# Variants of a minibinder against a STAS domain-containing protein

The target is a STAS domain-containing protein from Eubacteriales.

Target sequence, possibly one domain of the protein: MINMNINEDEKRVYIDVSGFISKKEASNFLNTYKQTMKNKKISLYKLVVSPSFFECEDEEDIRTVCMSFLKTGYKKIYLVDEENYIMNNLSLKPIEKKLFLKSVKVVNTKGAIK

Starting binder sequence: SSAERIARKLRALRADTDEVVVVAAREPEPDLRDDIESLLDVIQDLIGKHLAEAGEAGTDEDALEYLREKLALLQSSNQEVIEALEAARARR

Co-folded model of the target and the binder:
Amino acid sequence: MINMNINEDEKRVYIDVSGFISKKEASNFLNTYKQTMKNKKISLYKLVVSPSFFECEDEEDIRTVCMSFLKTGYKKIYLVDEENYIMNNLSLKPIEKKLFLKSVKVVNTKGAIK
Amino acid sequence: SSAERIARKLRALRADTDEVVVVAAREPEPDLRDDIESLLDVIQDLIGKHLAEAGEAGTDEDALEYLREKLALLQSSNQEVIEALEAARARR
Repeated sequence: MINMNINEDEKRVYIDVSGFISKKEASNFLNTYKQTMKNKKISLYKLVVSPSFFECEDEEDIRTVCMSFLKTGYKKIYLVDEENYIMNNLSLKPIEKKLFLKSVKVVNTKGAIK
Repeated sequence: SSAERIARKLRALRADTDEVVVVAAREPEPDLRDDIESLLDVIQDLIGKHLAEAGEAGTDEDALEYLREKLALLQSSNQEVIEALEAARARR
């Protein structure tokens, strides 16, 4: 499941990921995400991604969603990766991983987010 | 103005990135080519967004500082793509 919650007062987009993610769910999420962000001054917003343990029907969907987050142009992107699960299991290619690390601040808890 | 200087650098970076796209398309290894083209698509999209933001920044110092940070990030990312293409060519 992929859930998105936007806090307009904080100017934060929260994305929570858990469980099994079908290709249909990933596609529907991405379409909804793009429509939602289309009318926002996104450089004012911070993205907070909080994955729990999850599995994808198609691992390529993880990469597609990650690239979409990078293309959105957020003020800052945080990845809450409490046990380095994402960083150790991410299927990004070495060049993509370098760009990801330049663009995203990895934190161990939501409490480290400014 | 500072906003105009940032916009000029972003346009220069766009031109450089457009040249890198041409080089990337010639890369014979399909997995590397696909990865680099995907990253260049991200870089190109962000250059466009930040150019629009530079046009609206005026003298807003917070916006200008944000744009300088993003410009530096994109310059570094483009350079890493160039280096990856050069390393692949050298291995052949």

All structures and shifts in binding described here are computed predictions, not measurements.

## L46K + E53Q

Problem: The starting design has no reliable placement on the target, so the contacts of its helix 2 residues L46 and E53 are unknown. What does L46K + E53Q do?

Solution: The variant is predicted to bind more weakly, leaving the start as the running best. Its placement is also uncertain. Losing a hydrophobic side chain or making the helix more positive could be responsible, but the two changes cannot be separated.

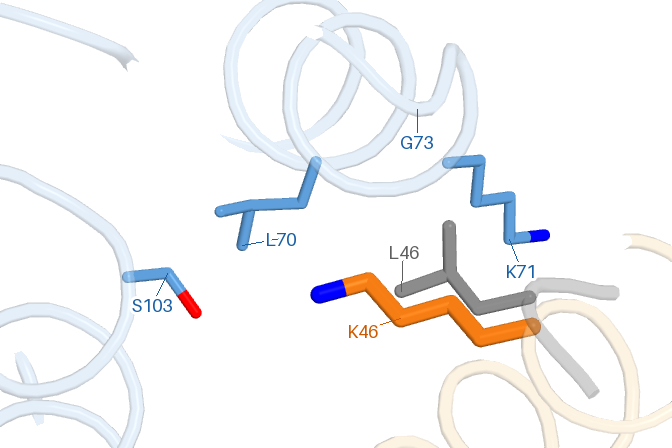
L46K near target L70, K71, G73 and S103, with the old side chain gray, the new one orange and target residues blue. Dashes in these pictures mark polar contacts in a single prediction; a bond that most other predictions lack is treated as absent in the text.

## D45I

Problem: Binder D45, on helix 2, has no established partner. Does D45I, which trades its charge for a branched hydrocarbon, matter?

Solution: Predicted affinity stays about the same, and the change is not kept. The complex remains poorly defined, though the result suggests that this acid is dispensable.

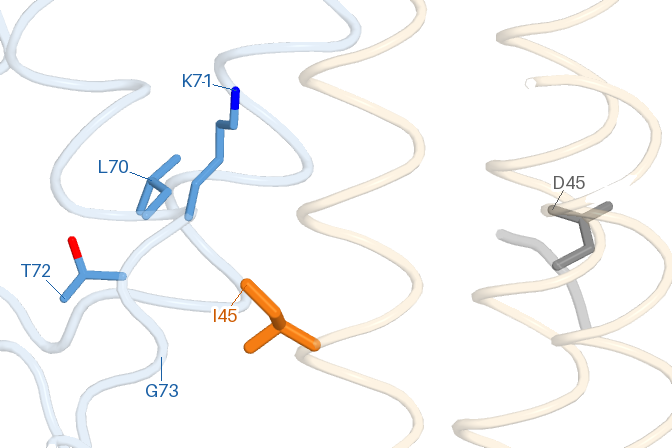
D45I with target L70, K71, T72 and G73, the old binder overlaid on the new pose.

## L73K

Problem: L73K puts a positive charge on binder helix 3, replacing a leucine whose contacts are unknown. How does it fare?

Solution: This variant is expected to be a weaker binder than the running best. No dependable contacts explain why; leucine may supply nonpolar packing that lysine cannot.

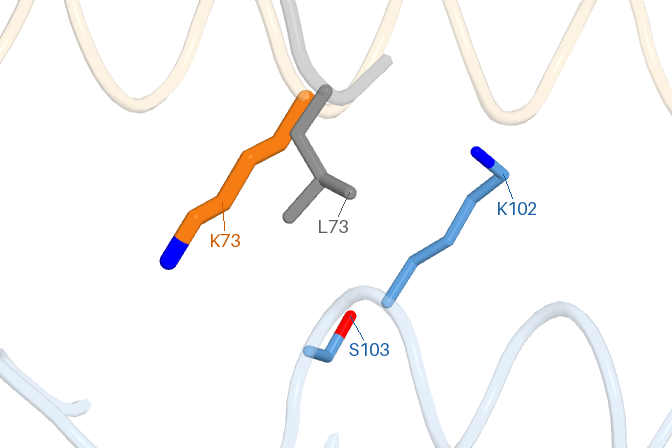
L73K with target K102 and S103.

## L46W + L73H

Problem: Neither binder leucine, on helices 2 and 3, has an assigned partner. What happens when L46W + L73H replaces both with aromatic residues?

Solution: The pair is predicted to be damaging and is dropped. The rings may fit less well than leucine, but the binding mode is unresolved and neither change can be blamed alone.

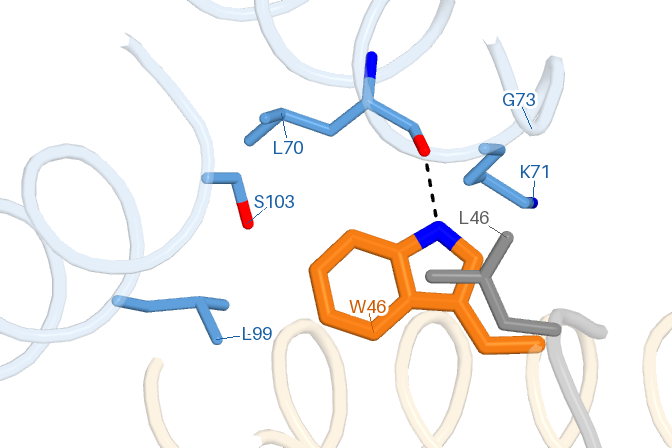
L46W with target L70, K71, G73, L99 and S103.

## A84I

Problem: A84I enlarges a small residue on binder helix 3 whose contacts are undetermined. What follows?

Solution: The change is predicted to be tolerated, with no clear gain, so the running best keeps alanine. Binder I84 rests against target I95, but this hydrophobic contact apparently adds little overall.

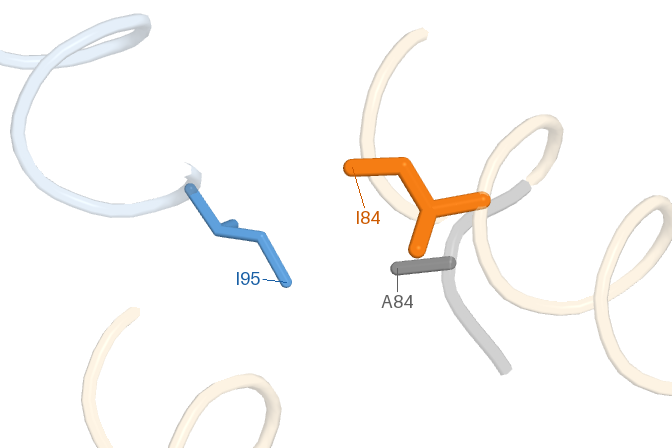
A84I with target I95.

## I36E

Problem: Binder I36, on helix 2, cannot be placed reliably against the target. What is the effect of making it acidic with I36E?

Solution: Predicted affinity decreases, and isoleucine stays. The variant offers no trustworthy contacts to explain this. One possibility is that the charge lands in nonpolar surroundings, within the binder or at the interface.

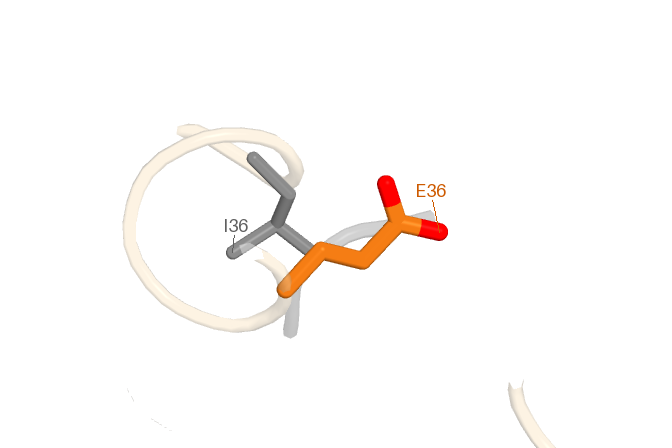
I36E, the old binder overlaid on the new pose, with no target residue near enough to draw.

## K49D

Problem: K49D reverses a charge on binder helix 2, where the lysine's partners are uncertain. How does the design respond?

Solution: It is predicted to bind more weakly, so the change is discarded. With the placement still unsettled, it is only a guess that a short, negative side chain suits this position poorly.

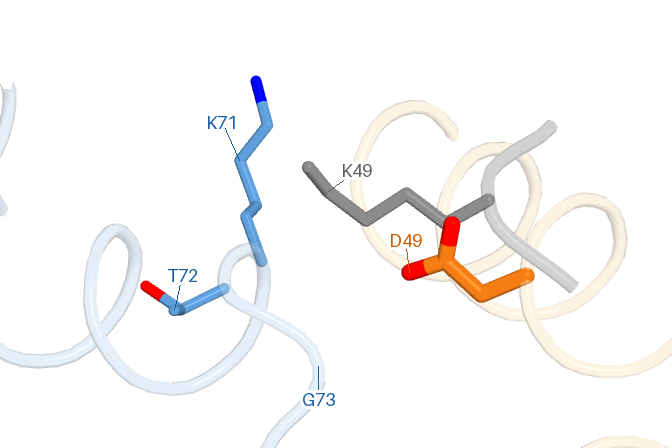
K49D with target K71, T72 and G73.

## D45Y

Problem: Binder D45 still has no defined contacts. What does D45Y, which puts a large ring on helix 2, do?

Solution: Tyrosine is predicted to be damaging, and the start remains the running best. No reliable contacts emerge. Since isoleucine is tolerated here, the ring's size or shape is a likelier cause than the lost charge.

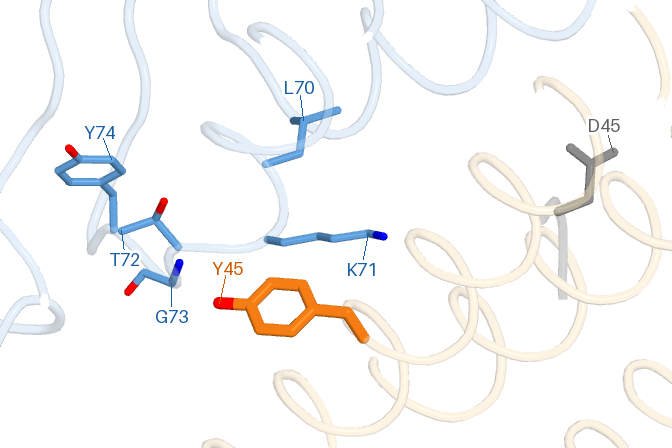
D45Y with target L70, K71, T72, G73 and Y74, the old binder overlaid on the new pose.

## E80D

Problem: E80D keeps a negative charge on binder helix 3 but shortens the side chain by one carbon. The glutamate's partners are unknown. What is the outcome?

Solution: Predicted affinity increases greatly, and this variant becomes the running best. The binder now has a defined placement, with D80 lying against target K98 and forming a salt bridge to target K102. The shorter, less flexible acid plausibly holds its charge at a better distance from these lysines.

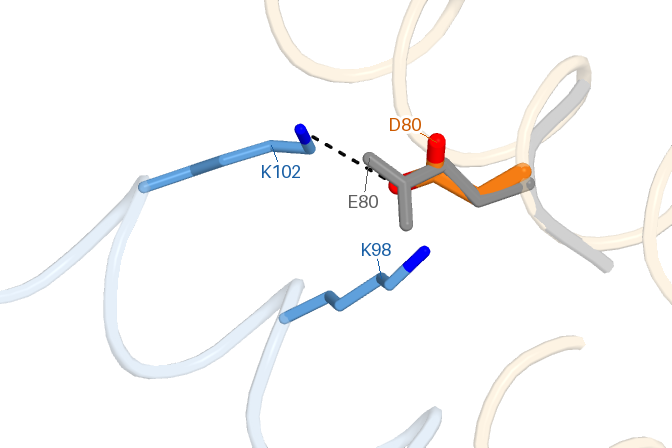
E80D with target K98 and K102.

## S38R

Problem: Binder S38, on helix 2, hydrogen-bonds to target R63 and E96 and sits against the latter. How does S38R compare?

Solution: The modelled interface deteriorates, so serine is retained. Binder R38 forms salt bridges with target E60 and E96 and touches M67, but also comes close to the target's positive R63. Meanwhile, binder D35 loses its packing against target I95 and its hydrogen bonds to the I95 and E96 backbone. Repulsion and disturbed neighboring contacts probably outweigh the new bridges.

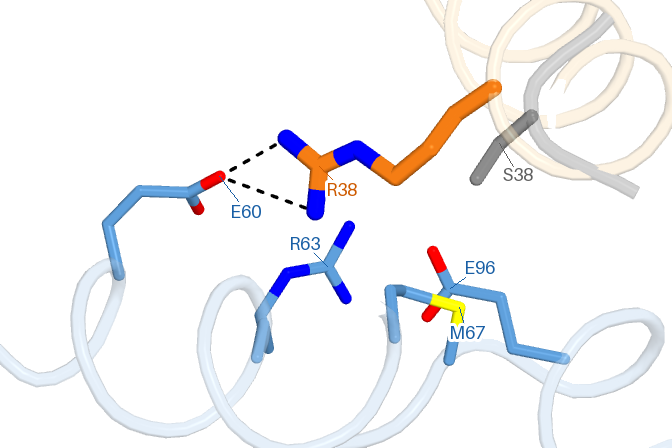
S38R with target E60, R63, M67 and E96.

## L39V

Problem: On binder helix 2, L39 lies against target I95 and L99. What comes of L39V, a smaller hydrophobic residue?

Solution: The variant is predicted to bind much more tightly, and L39V joins E80D in the running best. Binder V39 contacts target I95 and E96. Elsewhere, binder E56 gains a salt bridge to target K41 and binder S76 meets target K102, although binder S38 loses its hydrogen bond to target R63. These scattered shifts suggest that the smaller side chain lets the whole binder settle differently.

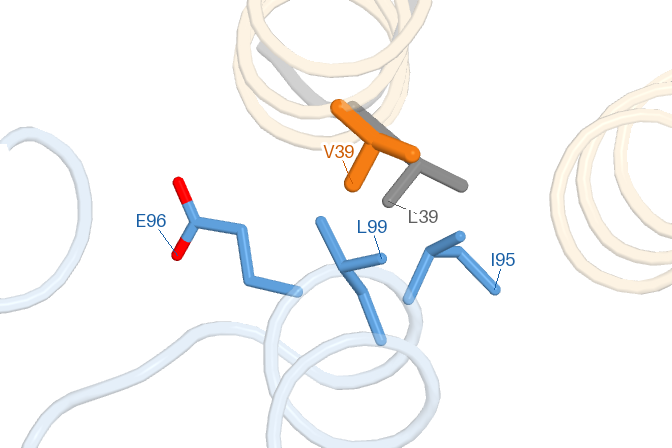
L39V with target I95, E96 and L99.

## D34Y + V42D

Problem: On helix 2, binder D34 forms salt bridges with target R63 and K93 and leans on the latter, while binder V42 nestles against target L70, K71 and L99. What does D34Y + V42D do?

Solution: Predicted affinity decreases sharply, and neither change is kept. Binder Y34 still touches target K93 but makes no salt bridges. Binder D42 pairs with target R63 and K71 and contacts M67, yet sits near the target's negative E96. Binder S38 loses its hold on E96, and binder D41 its bridge to K71. Replacing a valine that meets two leucines with an acid seems costly, although this pair does not isolate that effect.

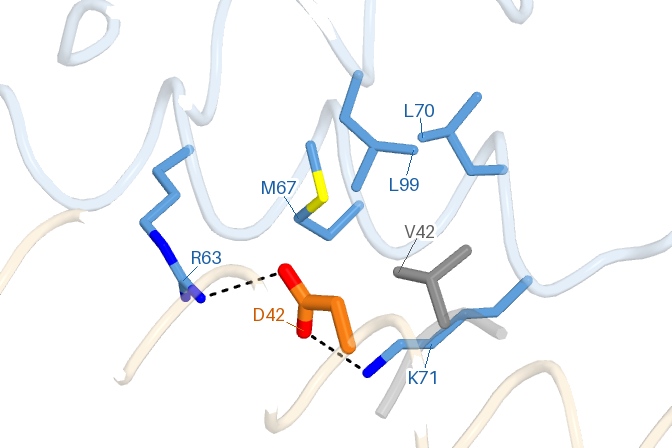
V42D with target R63, M67, L70, K71 and L99.

## D34N

Problem: D34N neutralizes the binder acid that bridges to target R63 and K93, while roughly preserving its shape. How does predicted binding respond?

Solution: It is essentially unchanged, and the running best keeps D34. Binder N34 only grazes target K93. The lost salt bridges may be worth little because water competes for the charged groups.

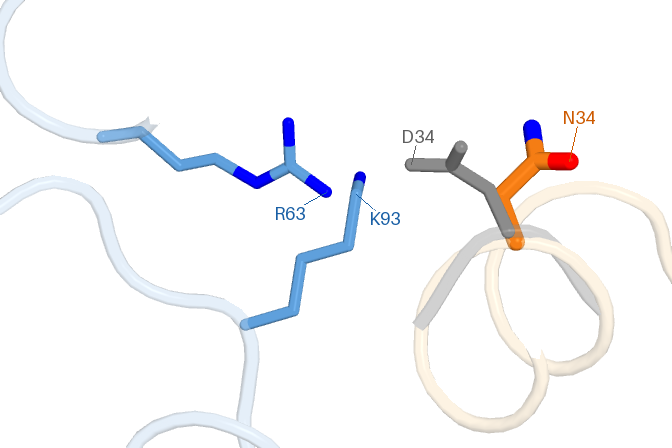
D34N with target R63 and K93.

## K49I

Problem: In the running best, binder K49 hydrogen-bonds to the backbone of target K71 and rests on target T72. What is the effect of K49I?

Solution: Isoleucine is predicted to be tolerated but is not carried forward. It makes only glancing contact with target K71, T72 and G73. The hydrogen bond thus appears dispensable, and the earlier K49D result may reflect the added acid more than the missing lysine.

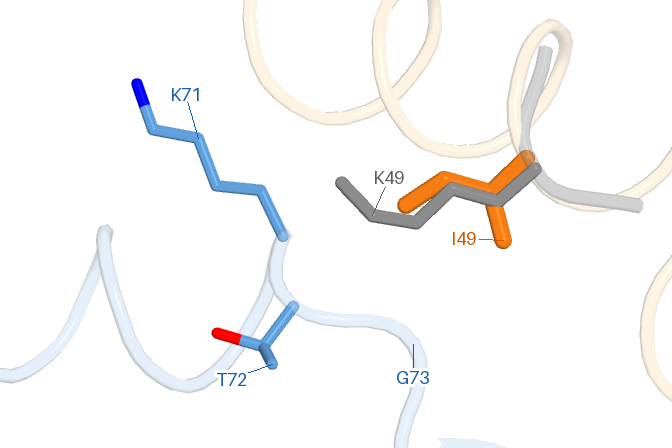
K49I with target K71, T72 and G73.

## D34Q

Problem: D34Q replaces the binder's partner for target R63 and K93 with a longer, neutral amide. Does length make a difference?

Solution: The modelled interface ranks about level with the running best, which stands. Like asparagine, binder Q34 merely brushes target K93, again suggesting that these salt bridges contribute little.

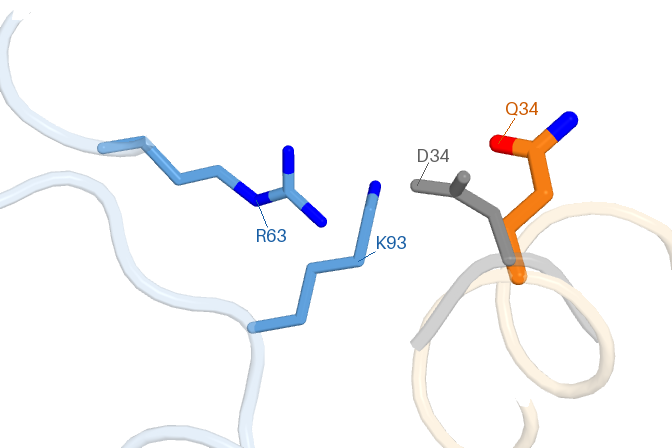
D34Q with target R63 and K93.

## G48A

Problem: Binder G48, on helix 2, makes no consistent contact with the target. What does adding a methyl group through G48A do?

Solution: Predicted affinity hardly moves, and glycine stays. Binder A48 also finds no lasting partner. Alanine generally favors helices, but any such benefit seems too small to register here.

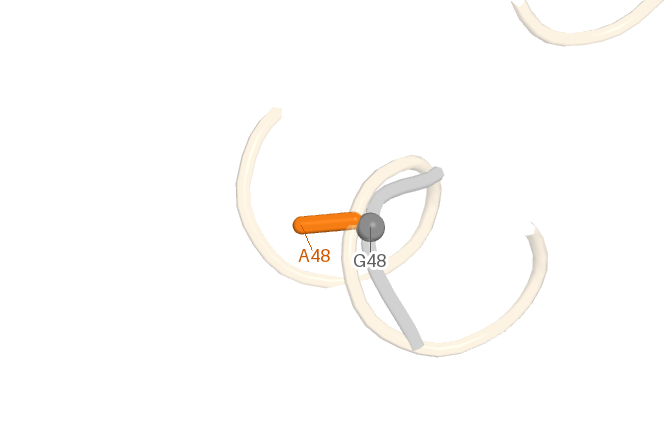
G48A, with no target residue near enough to draw.

## D35G + D45T

Problem: Binder D35 touches target K93, P94 and I95, hydrogen-bonds to the backbone of I95 and E96, and lies near E96's negative charge. Further along helix 2, binder D45 rests against target K71. How does D35G + D45T fare?

Solution: The pair is predicted to be advantageous and enters the running best. Binder G35 only skims target R63, K93, I95 and E96, while binder T45 keeps the K71 contact. Binder I36 and V81 now reach target I95, and binder V39 reaches target L99. In exchange, binder K49 loses its hydrogen bond to target K71, binder E56 its bridge to target K41, and binder A84 its contact with target I95. Removing bulk and repulsion near E96 may allow closer hydrophobic packing, but neither change is tested alone.

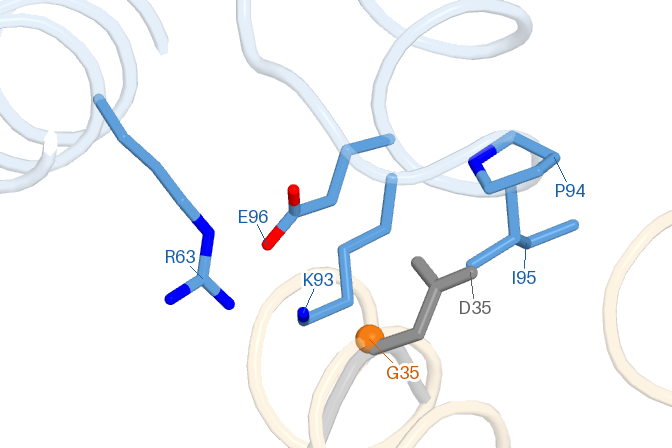
D35G with target R63, K93, P94, I95 and E96.

## The overall best design

The overall best carries D35G + L39V + D45T + E80D. It has a confidently modelled interface and is expected to be a far stronger binder than the start.

Its sequence: SSAERIARKLRALRADTDEVVVVAAREPEPDLRDGIESVLDVIQTLIGKHLAEAGEAGTDEDALEYLREKLALLQSSNQDVIEALEAARARR

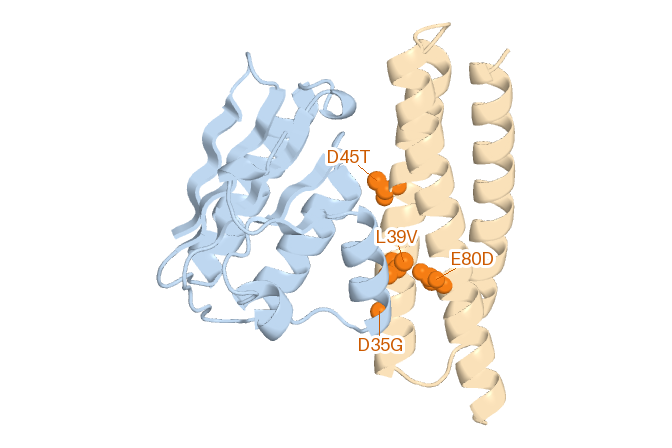
The whole final complex, with the target pale blue, the binder pale orange and side chains that differ from the start as orange spheres.

## What this target wants from a binder

The predictions favor compact hydrophobic side chains against target L70, I95 and L99, supplied by binder I36, V39 and V42 on helix 2 and V81 on helix 3. At binder position 39, valine is strongly preferred to leucine.

Around this patch, the favored design engages the target's lysines. Binder D80 meets target K98 and K102, where aspartate is much preferred to glutamate, and binder L73 and S76 also contact K102. Binder D41 bridges to target K71, with binder T45 and L46 packed alongside. Binder E53, Y66 and K70 add hydrogen bonds to target S43 and the backbone of target G73 and K75, respectively.

Near target E96, the predictions favor small, neutral binder residues: serine at 38 and, on the evidence of a paired change, glycine at 35. Binder positions 34, 48, 49 and 84 tolerate the neutral replacements tried singly. The binder changes to avoid are arginine at 38, acids at 36, 49 and probably 42, tyrosine at 45 and lysine at 73. Replacing binder L46 is also suspect, though it is tested only in pairs. Across the series, close fit appears to matter more to predicted binding than extra salt bridges.